Fitting a nanobody to the endonuclease VapC

The surface covered by this nanobody centered on a helical stretch with exposed leucines, a tryptophan and glutamates, flanked by loops and neighboring helices. It belonged to VapC, a tRNA(fMet)-specific endonuclease from Armatimonas. All structures and changes in binding described here were computed, not measured.

Target sequence: MDTNIVRAILAGEPTVAQNVLATPAENLFLSAVAVEEMTRGRLAELNDAREGKSKVGITLAYEWFLETLHLVHRFQILNYTDADEAQFKQFPASVKRIGRQDCRIAAQALNHGIVVVTRNTTHFSQVPGLLCEDWTLLHEPE

Starting nanobody: QVQLQESGGGLVQAGGSLRLSCAASGNIFSIYSAGWYRQAPGKEREFVAAITTSGSADYADSVKGRFTISRDNAKNTVYLQMNSLKPEDTAVYYCASNALYYWGQGTQVTVSS

Backbone model:
């Protein structure tokens, strides 16, 4: 049972993207919180393009936005439930210091018994009982 | 599974030219945008160029007028023509597609002064 929540697929992180693509889809979940963050990033990029503040033009920004929505739909999405919010609220303040949205992801992972995939293992390791992995580590491709 | 494979890197003197190619398995470039990114040692990966499915292109300011991105959908290949190369263009160049979620393994470009 190698079920994982992937917090986000970071642009410019080829090792993370390749590990995600190599994982069977039934073993990958995308948190509703991660979907929110990915969507917010693309909407900000669209806004920058409209204002002439971006290195990319508006046409590419729209294509990236729609391509991101297509990618999200290829994952199983973990809805954020009342049980997840209850688990989140039970975290002590010392744990919540890692960030409220990261704690919400952690709550989902604890409730489902699954691993959080993140670059920030030092933050997520502060959550008792949570397993996390850093998928930026590259196997030698040779 | 989708694979992207870069080629065309190498060592070149300043002022010279290289053409990078990115071949995709499957018909990915007729469906998705494509782009080139680069990463020099000790630096963050940076945007170089991107091209829409309809052929509109965007470039980083540092390469405008020197680099040209293009696509050949019949060959399922994207190109980066790099002219007037400078030592600061030295980096590993990565091909990317599908909102930057498909990546190649990179090809080294080294520009000597």
């Amino acid at each position: 049972m190698d079920t994982n929540i992937v917090r986000a697929i970071l642009a410019g992180e080829p090792t993370v993207a390749q590990n995600v693509l190599a994982t069977p889809a039934e073993n990958l979940f995308l948190s509703a919180v991660a979907v929110e963050e990915m969507t917010r990033g693309r909407l900000a990029e669209l806004n920058d393009a409209r204002e002439g503040k971006s290195k990319v033009g508006i046409t590419l920004a729209y294509e990236w936005f729609l391509e991101t929505l297509h990618l999200v739909h290829r994952f199983q999405i973990l809805n954020y439930t009342d049980a997840d919010e209850a688990q989140f609220k039970q975290f002590p303040a010392s744990v919540k210091r890692i960030g409220r949205q990261d704690c919400r992801i952690a709550a989902q992972a604890l409730n489902h018994g699954i691993v959080v995939v993140t670059r920030n293992t030092t933050h997520f390791s502060q959550v008792p009982g949570l397993l996390c992995e850093d998928w930026t580590l590259l196997h030698e491709p040779e | 599974q989708v694979q992207l494979q870069e080629s065309g890197g190498g060592l070149v003197q300043a002022g010279g030219s290289l053409r990078l190619s990115c071949a995709a398995s499957g018909n990915i470039f007729s469906i998705y945008s494509a782009g080139w990114y680069r990463q020099a040692p000790g630096k963050e990966r940076e945007f170089v160029a991107a091209i829409t499915t309809s052929g509109s292109a965007d470039y980083a300011d540092s390469v405008k007028g020197r680099f040209t991105i293009s696509r050949d959908n019949a060959k399922n290949t994207v190109y980066l023509q790099m002219n007037s190369l400078k030592p600061e263009d030295t980096a590993v160049y990565y091909c990317a597609s599908n909102a930057l979620y498909y990546w190649g393994q990179g090809t080294q470009v080294t520009v000597s002064s």

Numbering is sequential along each chain, without an antibody scheme. Initially, binder S33 in CDR1 hydrogen-bonded to target W64 and E67, CDR2 lay against target L60 and E63, and CDR3 reached target L21, L71 and R74. Framework residues covered the loops around target G12 and V56. Each trial edited the running best, beginning with this design.

In the first trial, the N98F edit in CDR3 was predicted to help. The asparagine had only grazed target E67, L71 and R74, whereas phenylalanine packed against all three and H70. The ring probably filled space along the nonpolar parts of these side chains. N98F was kept.

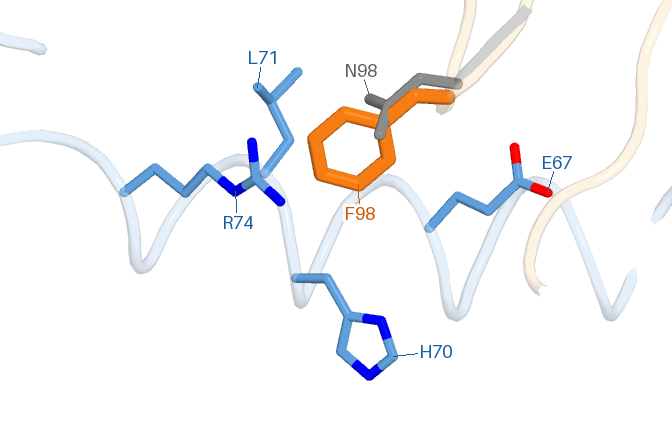
N98F beside target E67, H70, L71 and R74, with the old side chain gray, the new one orange and target residues blue. Each close-up shows one of several predicted models, with close polar atoms joined by dashes; the text goes by what most predictions agree on, which may be fewer bonds.

Judged against the running best, the Y102R variant's predicted hold was far looser. This CDR3 tyrosine had rested on target L21 and hydrogen-bonded to target R74. The variant could not be placed reliably, perhaps partly because the two arginines repelled each other. Tyrosine stayed.

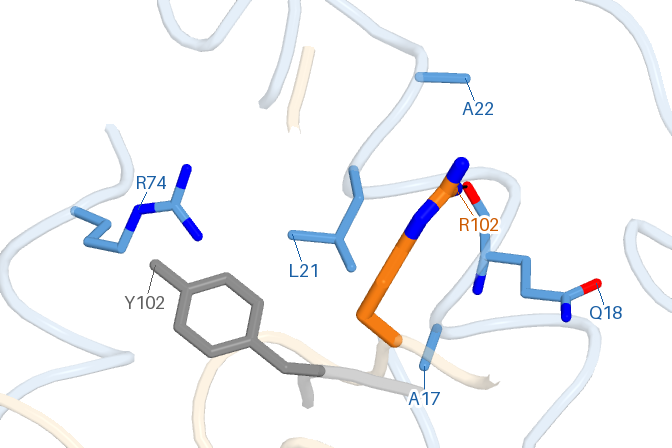
Y102R near target A17, L21 and R74.

The D58S variant, in CDR2, showed reduced predicted binding and was dropped. Like aspartate, serine touched target V56 and hydrogen-bonded to the backbone of target G57, so local contacts did not explain the result. Elsewhere, binder R45, T52 and W103 lost packing against target P14, T59 and G12, respectively, suggesting a shift in how the binder sat.

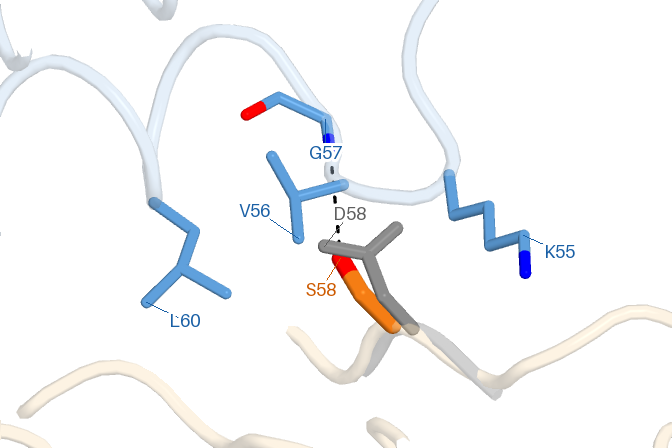
D58S near target V56, G57 and L60.

The L100I edit in CDR3 was predicted to hurt badly and was discarded. Leucine had only brushed target R42, yet isoleucine left no dependable model of the complex. So slight a contact did not explain the loss, though branching next to the backbone may have strained the loop.

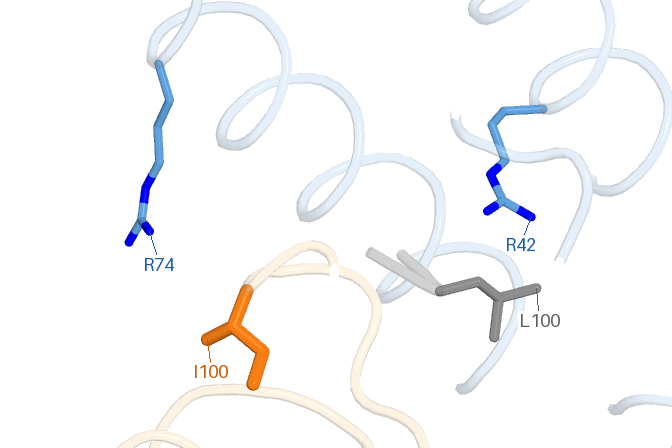
L100I laid onto the earlier pose, with target R42 and R74.

Against the running best, the Y101L variant's modelled hold was firmer. In that design the CDR3 tyrosine had contacted target I9, V20, L21, L71 and F75, of which leucine retained only L21 and L71. However, binder Y32, F47 and D58 gained packing against target H70, W64 and L60, respectively, while binder F98 lost it with target E67. A smaller hydrophobic residue may have let the rest of the binder settle closer. Y101L was carried forward.

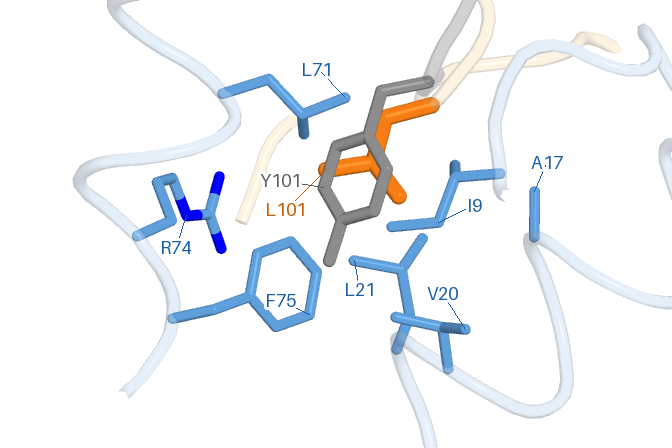
Y101L among target I9, V20, L21, L71 and F75.

The T52H variant showed greatly reduced binding in the prediction and was set aside. This CDR2 threonine had nestled against target T59, L60 and E63. With histidine the binder's position became uncertain, plausibly because the ring was too bulky to lie so near the helix.

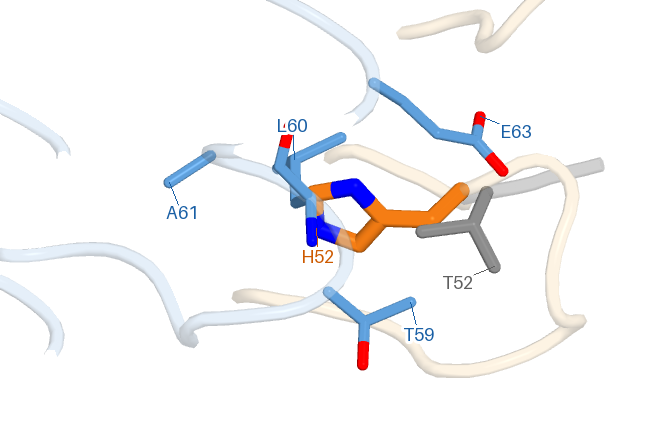
T52H laid onto the earlier pose, with target T59, L60 and E63.

The L100G edit seemed to do little to predicted binding. Leucine by then rested against target G12, while glycine merely skimmed target L10 and A17, and binder Y32 lost its packing with target H70. The leucine side chain appeared dispensable, but the edit was not adopted in this trial.

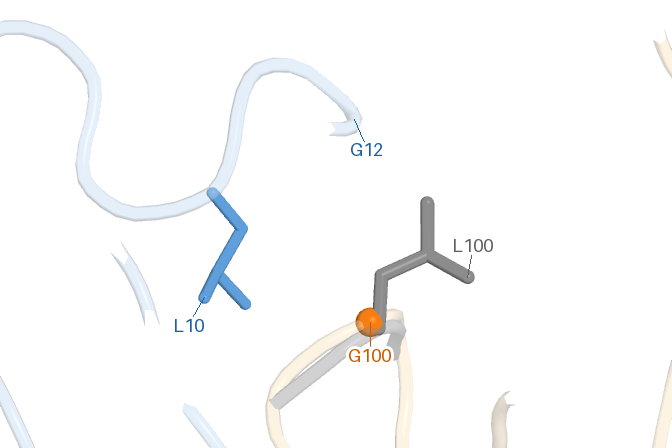
L100G near target L10 and G12.

Compared with the running best, the Y102V variant's expected hold was much looser, and it was rejected. Tyrosine's contacts with target L21 and R74 gave way to an unresolved arrangement. Valine added no charge, so lost reach and ring surface were likelier causes.

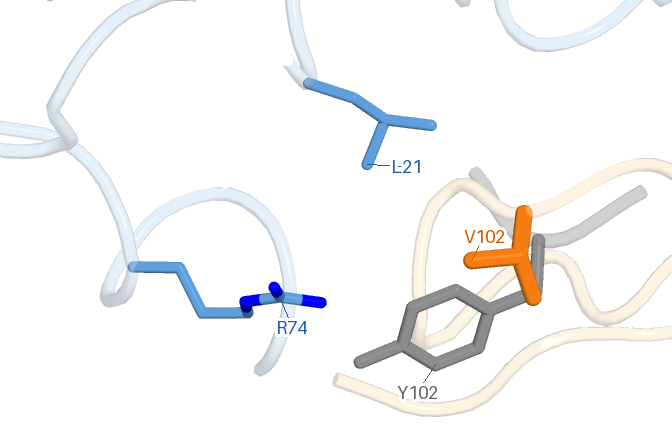
Y102V beside target L21 and R74.

The S33K variant showed sharply reduced predicted binding. Serine had hydrogen-bonded to target W64 and E67, with its backbone also bonding to E67. Lysine might seem suited to the nearby glutamates, but it yielded no convincing complex, probably because it was too long for this close polar fit. Serine remained.

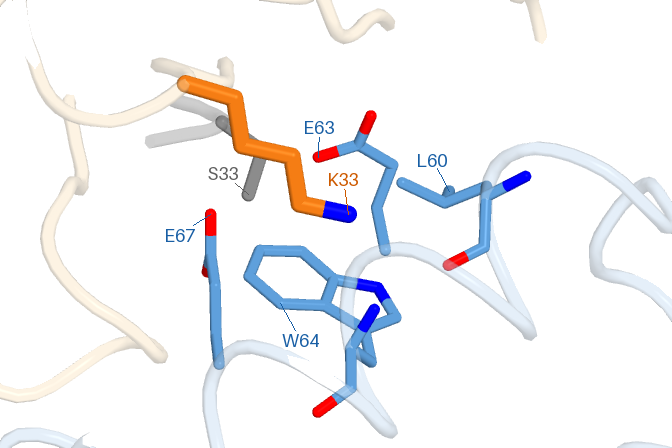
S33K near target E63, W64 and E67.

The Y32D edit in CDR1 was computed to hurt severely and was not kept. Tyrosine had lain against target E67 and H70, whereas the variant had no trustworthy placement. Removing the ring and bringing a negative charge toward the glutamate could both have contributed.

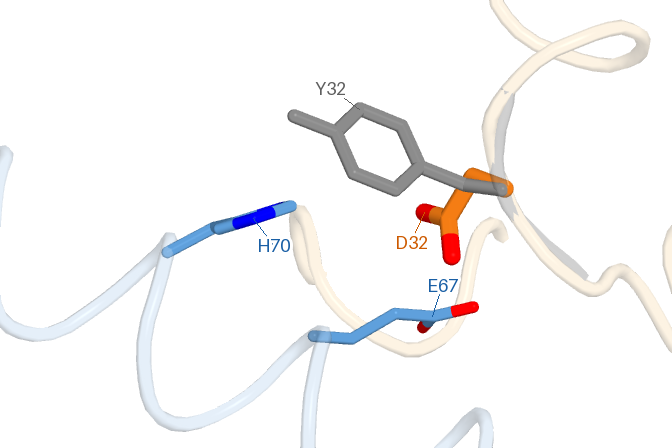
Y32D laid onto the earlier pose, with target E67 and H70.

With Y32R, D58S and Y59F together, the predicted hold was far looser than that of the running best. Binder Y32 had contacted target E67 and H70, binder D58 had engaged target V56, G57 and L60, and binder Y59 in CDR2 had scarcely reached target K55. The new contacts could not be established. D58S had already hurt alone in an earlier design, but this loss could not be assigned to one edit. None was kept.

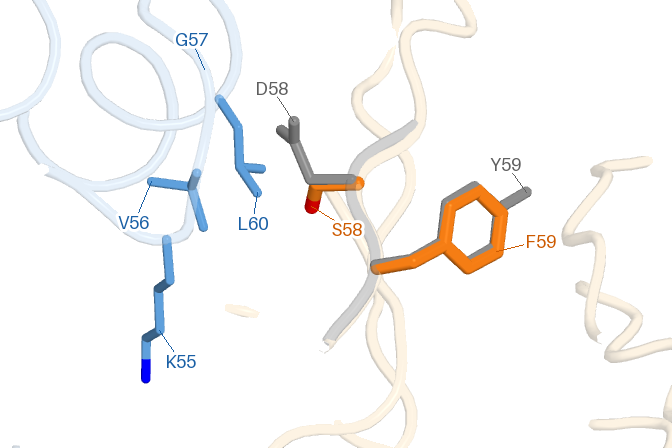
D58S and Y59F laid onto the earlier pose, with target K55, V56, G57 and L60.

The Y102L variant showed much weaker computed binding and was dropped. Leucine could in principle have replaced tyrosine's packing against target L21, though not its bond to target R74, but no reliable complex emerged. Hydrophobicity alone was apparently insufficient here.

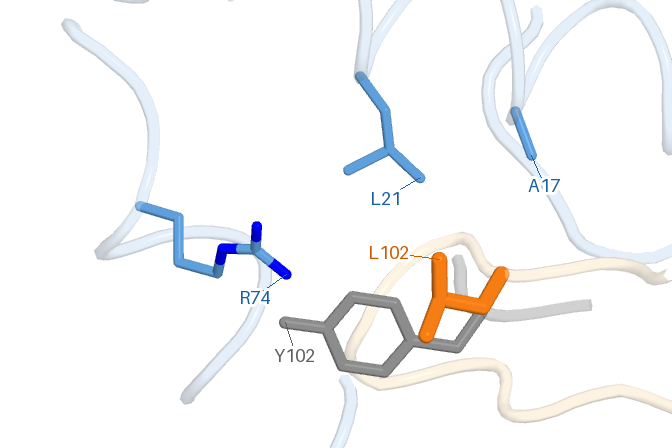
Y102L near target A17, L21 and R74.

The combined S54Y, A99V and L100G edits were predicted to help. In CDR3, valine retained alanine's packing against target E67 and L71 and added W64, although the backbone hydrogen bond to E67 disappeared. In CDR2, serine had grazed target T59 and E63, and tyrosine grazed only E63. Glycine again exchanged packing at target G12 for faint contact with L10 and A17. Binder F47 also gained target K55, and binder F98 regained target E67. Better filling by valine was plausible, but no variant isolated it. All three edits were carried forward.

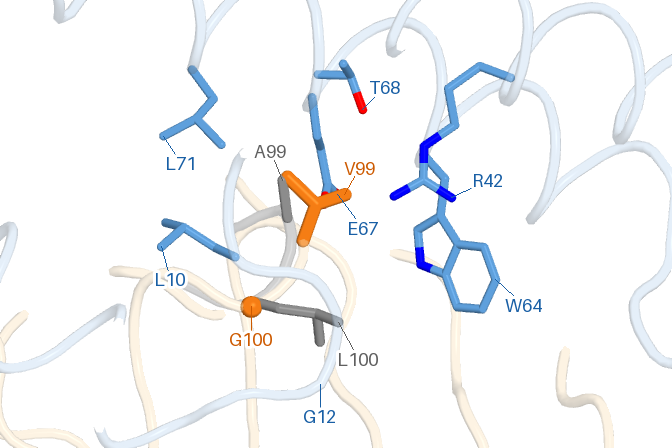
A99V and L100G with target L10, G12, W64, E67 and L71.

Judged against this new running best, the A57P variant's modelled hold was neither clearly firmer nor looser. Neither residue at this CDR2 position made a lasting target contact, and the loop apparently tolerated proline's rigidity. Alanine stayed.

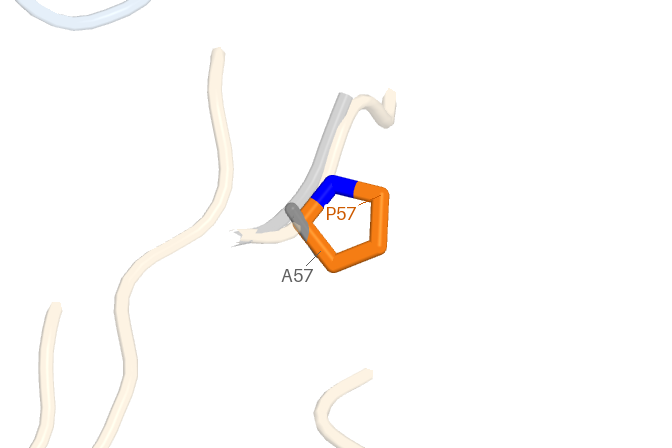
A57P, with no target residue close enough to be drawn.

The V99F variant showed greatly reduced predicted binding and was discarded. Valine had packed against target W64, E67 and L71. Phenylalanine kept W64, reached target R42 and restored the backbone bond to E67, but lost packing with E67 and L71. The ring was probably too large to sit where alanine and valine had fitted.

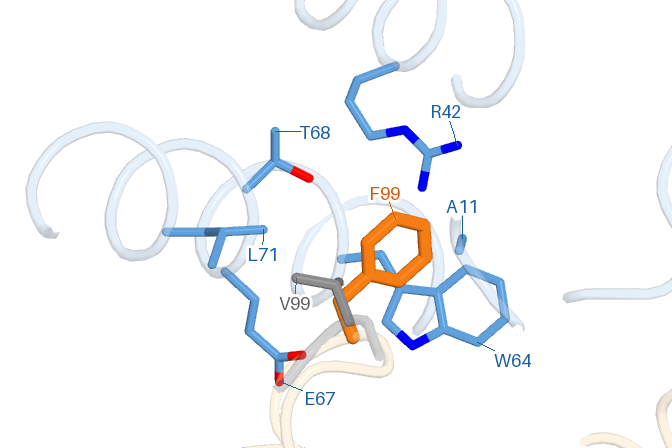
V99F among target R42, W64, E67 and L71.

The Y102F edit was expected to hurt binding, though less than the other replacements there, and was not kept. Both rings lay on target L21, and tyrosine no longer showed its bond to target R74 in the running best, so the contacts did not explain the difference. The series suggested that the ring mattered most and the hydroxyl added something.

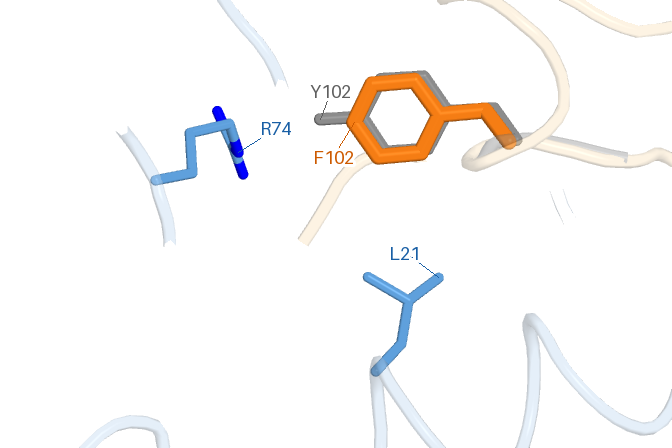
Y102F beside target L21 and R74.

Relative to the running best, the S56G variant's predicted hold was about the same. This CDR2 serine had lightly touched target T59. Glycine made no consistent contact, and binder T52 also lost its packing with T59, suggesting that these contacts contributed little. Serine was retained.

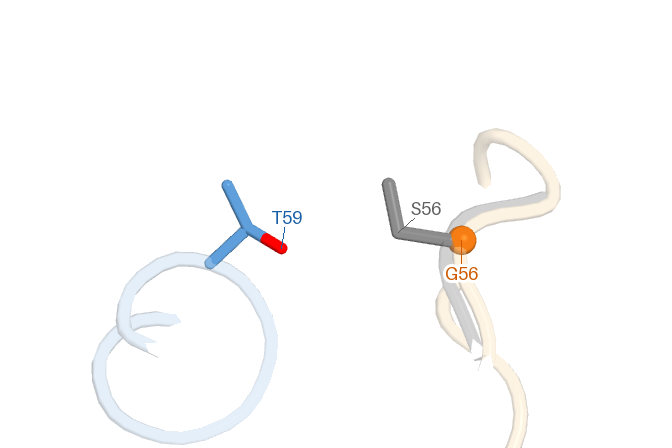
S56G near target T59.

The Y32V variant showed far weaker modelled binding and was rejected. Tyrosine had still packed against target E67, while valine left the binder without a credible placement. Since both neutral valine and charged aspartate fared badly, loss of the broad ring was a likely shared cause.

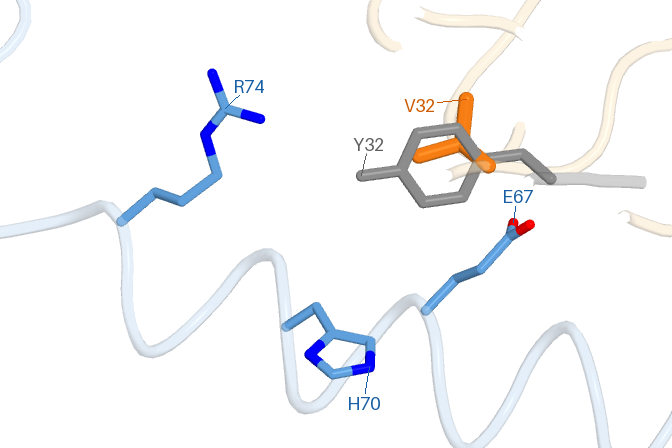
Y32V near target E67, H70 and R74.

The overall best design carried S54Y, N98F, A99V, L100G and Y101L. Its predicted binding was far better than that of the starting nanobody, with moderate confidence in the modelled interface.

Final nanobody: QVQLQESGGGLVQAGGSLRLSCAASGNIFSIYSAGWYRQAPGKEREFVAAITTYGSADYADSVKGRFTISRDNAKNTVYLQMNSLKPEDTAVYYCASFVGLYWGQGTQVTVSS

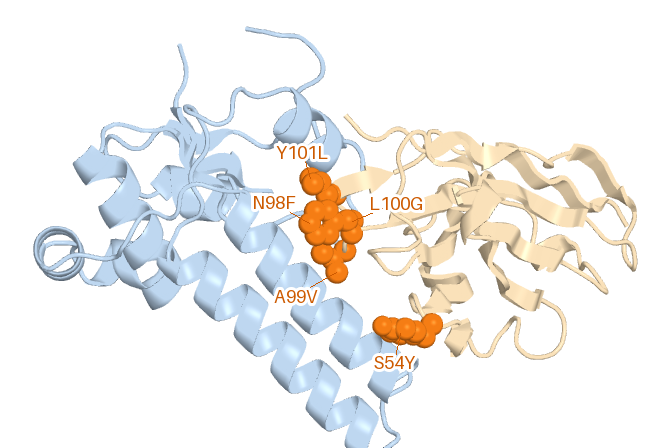
The final complex, with the target pale blue, the binder pale orange and side chains that differ from the start as orange spheres.

The predictions favored a binder with closely sized hydrophobic side chains in CDR3: an aromatic ring at 98 against target H70, L71 and R74, a small residue such as valine at 99 beside target W64, and leucine at 101 and tyrosine at 102 against target L21. They also favored keeping binder Y32 against target E67, small polar residues at binder 33 and 52 along the helix, and aspartate at binder 58 beside target V56 and G57. Binder T53 hydrogen-bonded to target E63 and framework R45, F47 and W103 covered the loops, but these positions went untested.

Binder positions 56 and 100 tolerated glycine, and 57 tolerated proline. The predictions argued against long or bulky residues at binder 33, 52 and 99, isoleucine at 100, and removal of the aromatic ring at 32 or 102.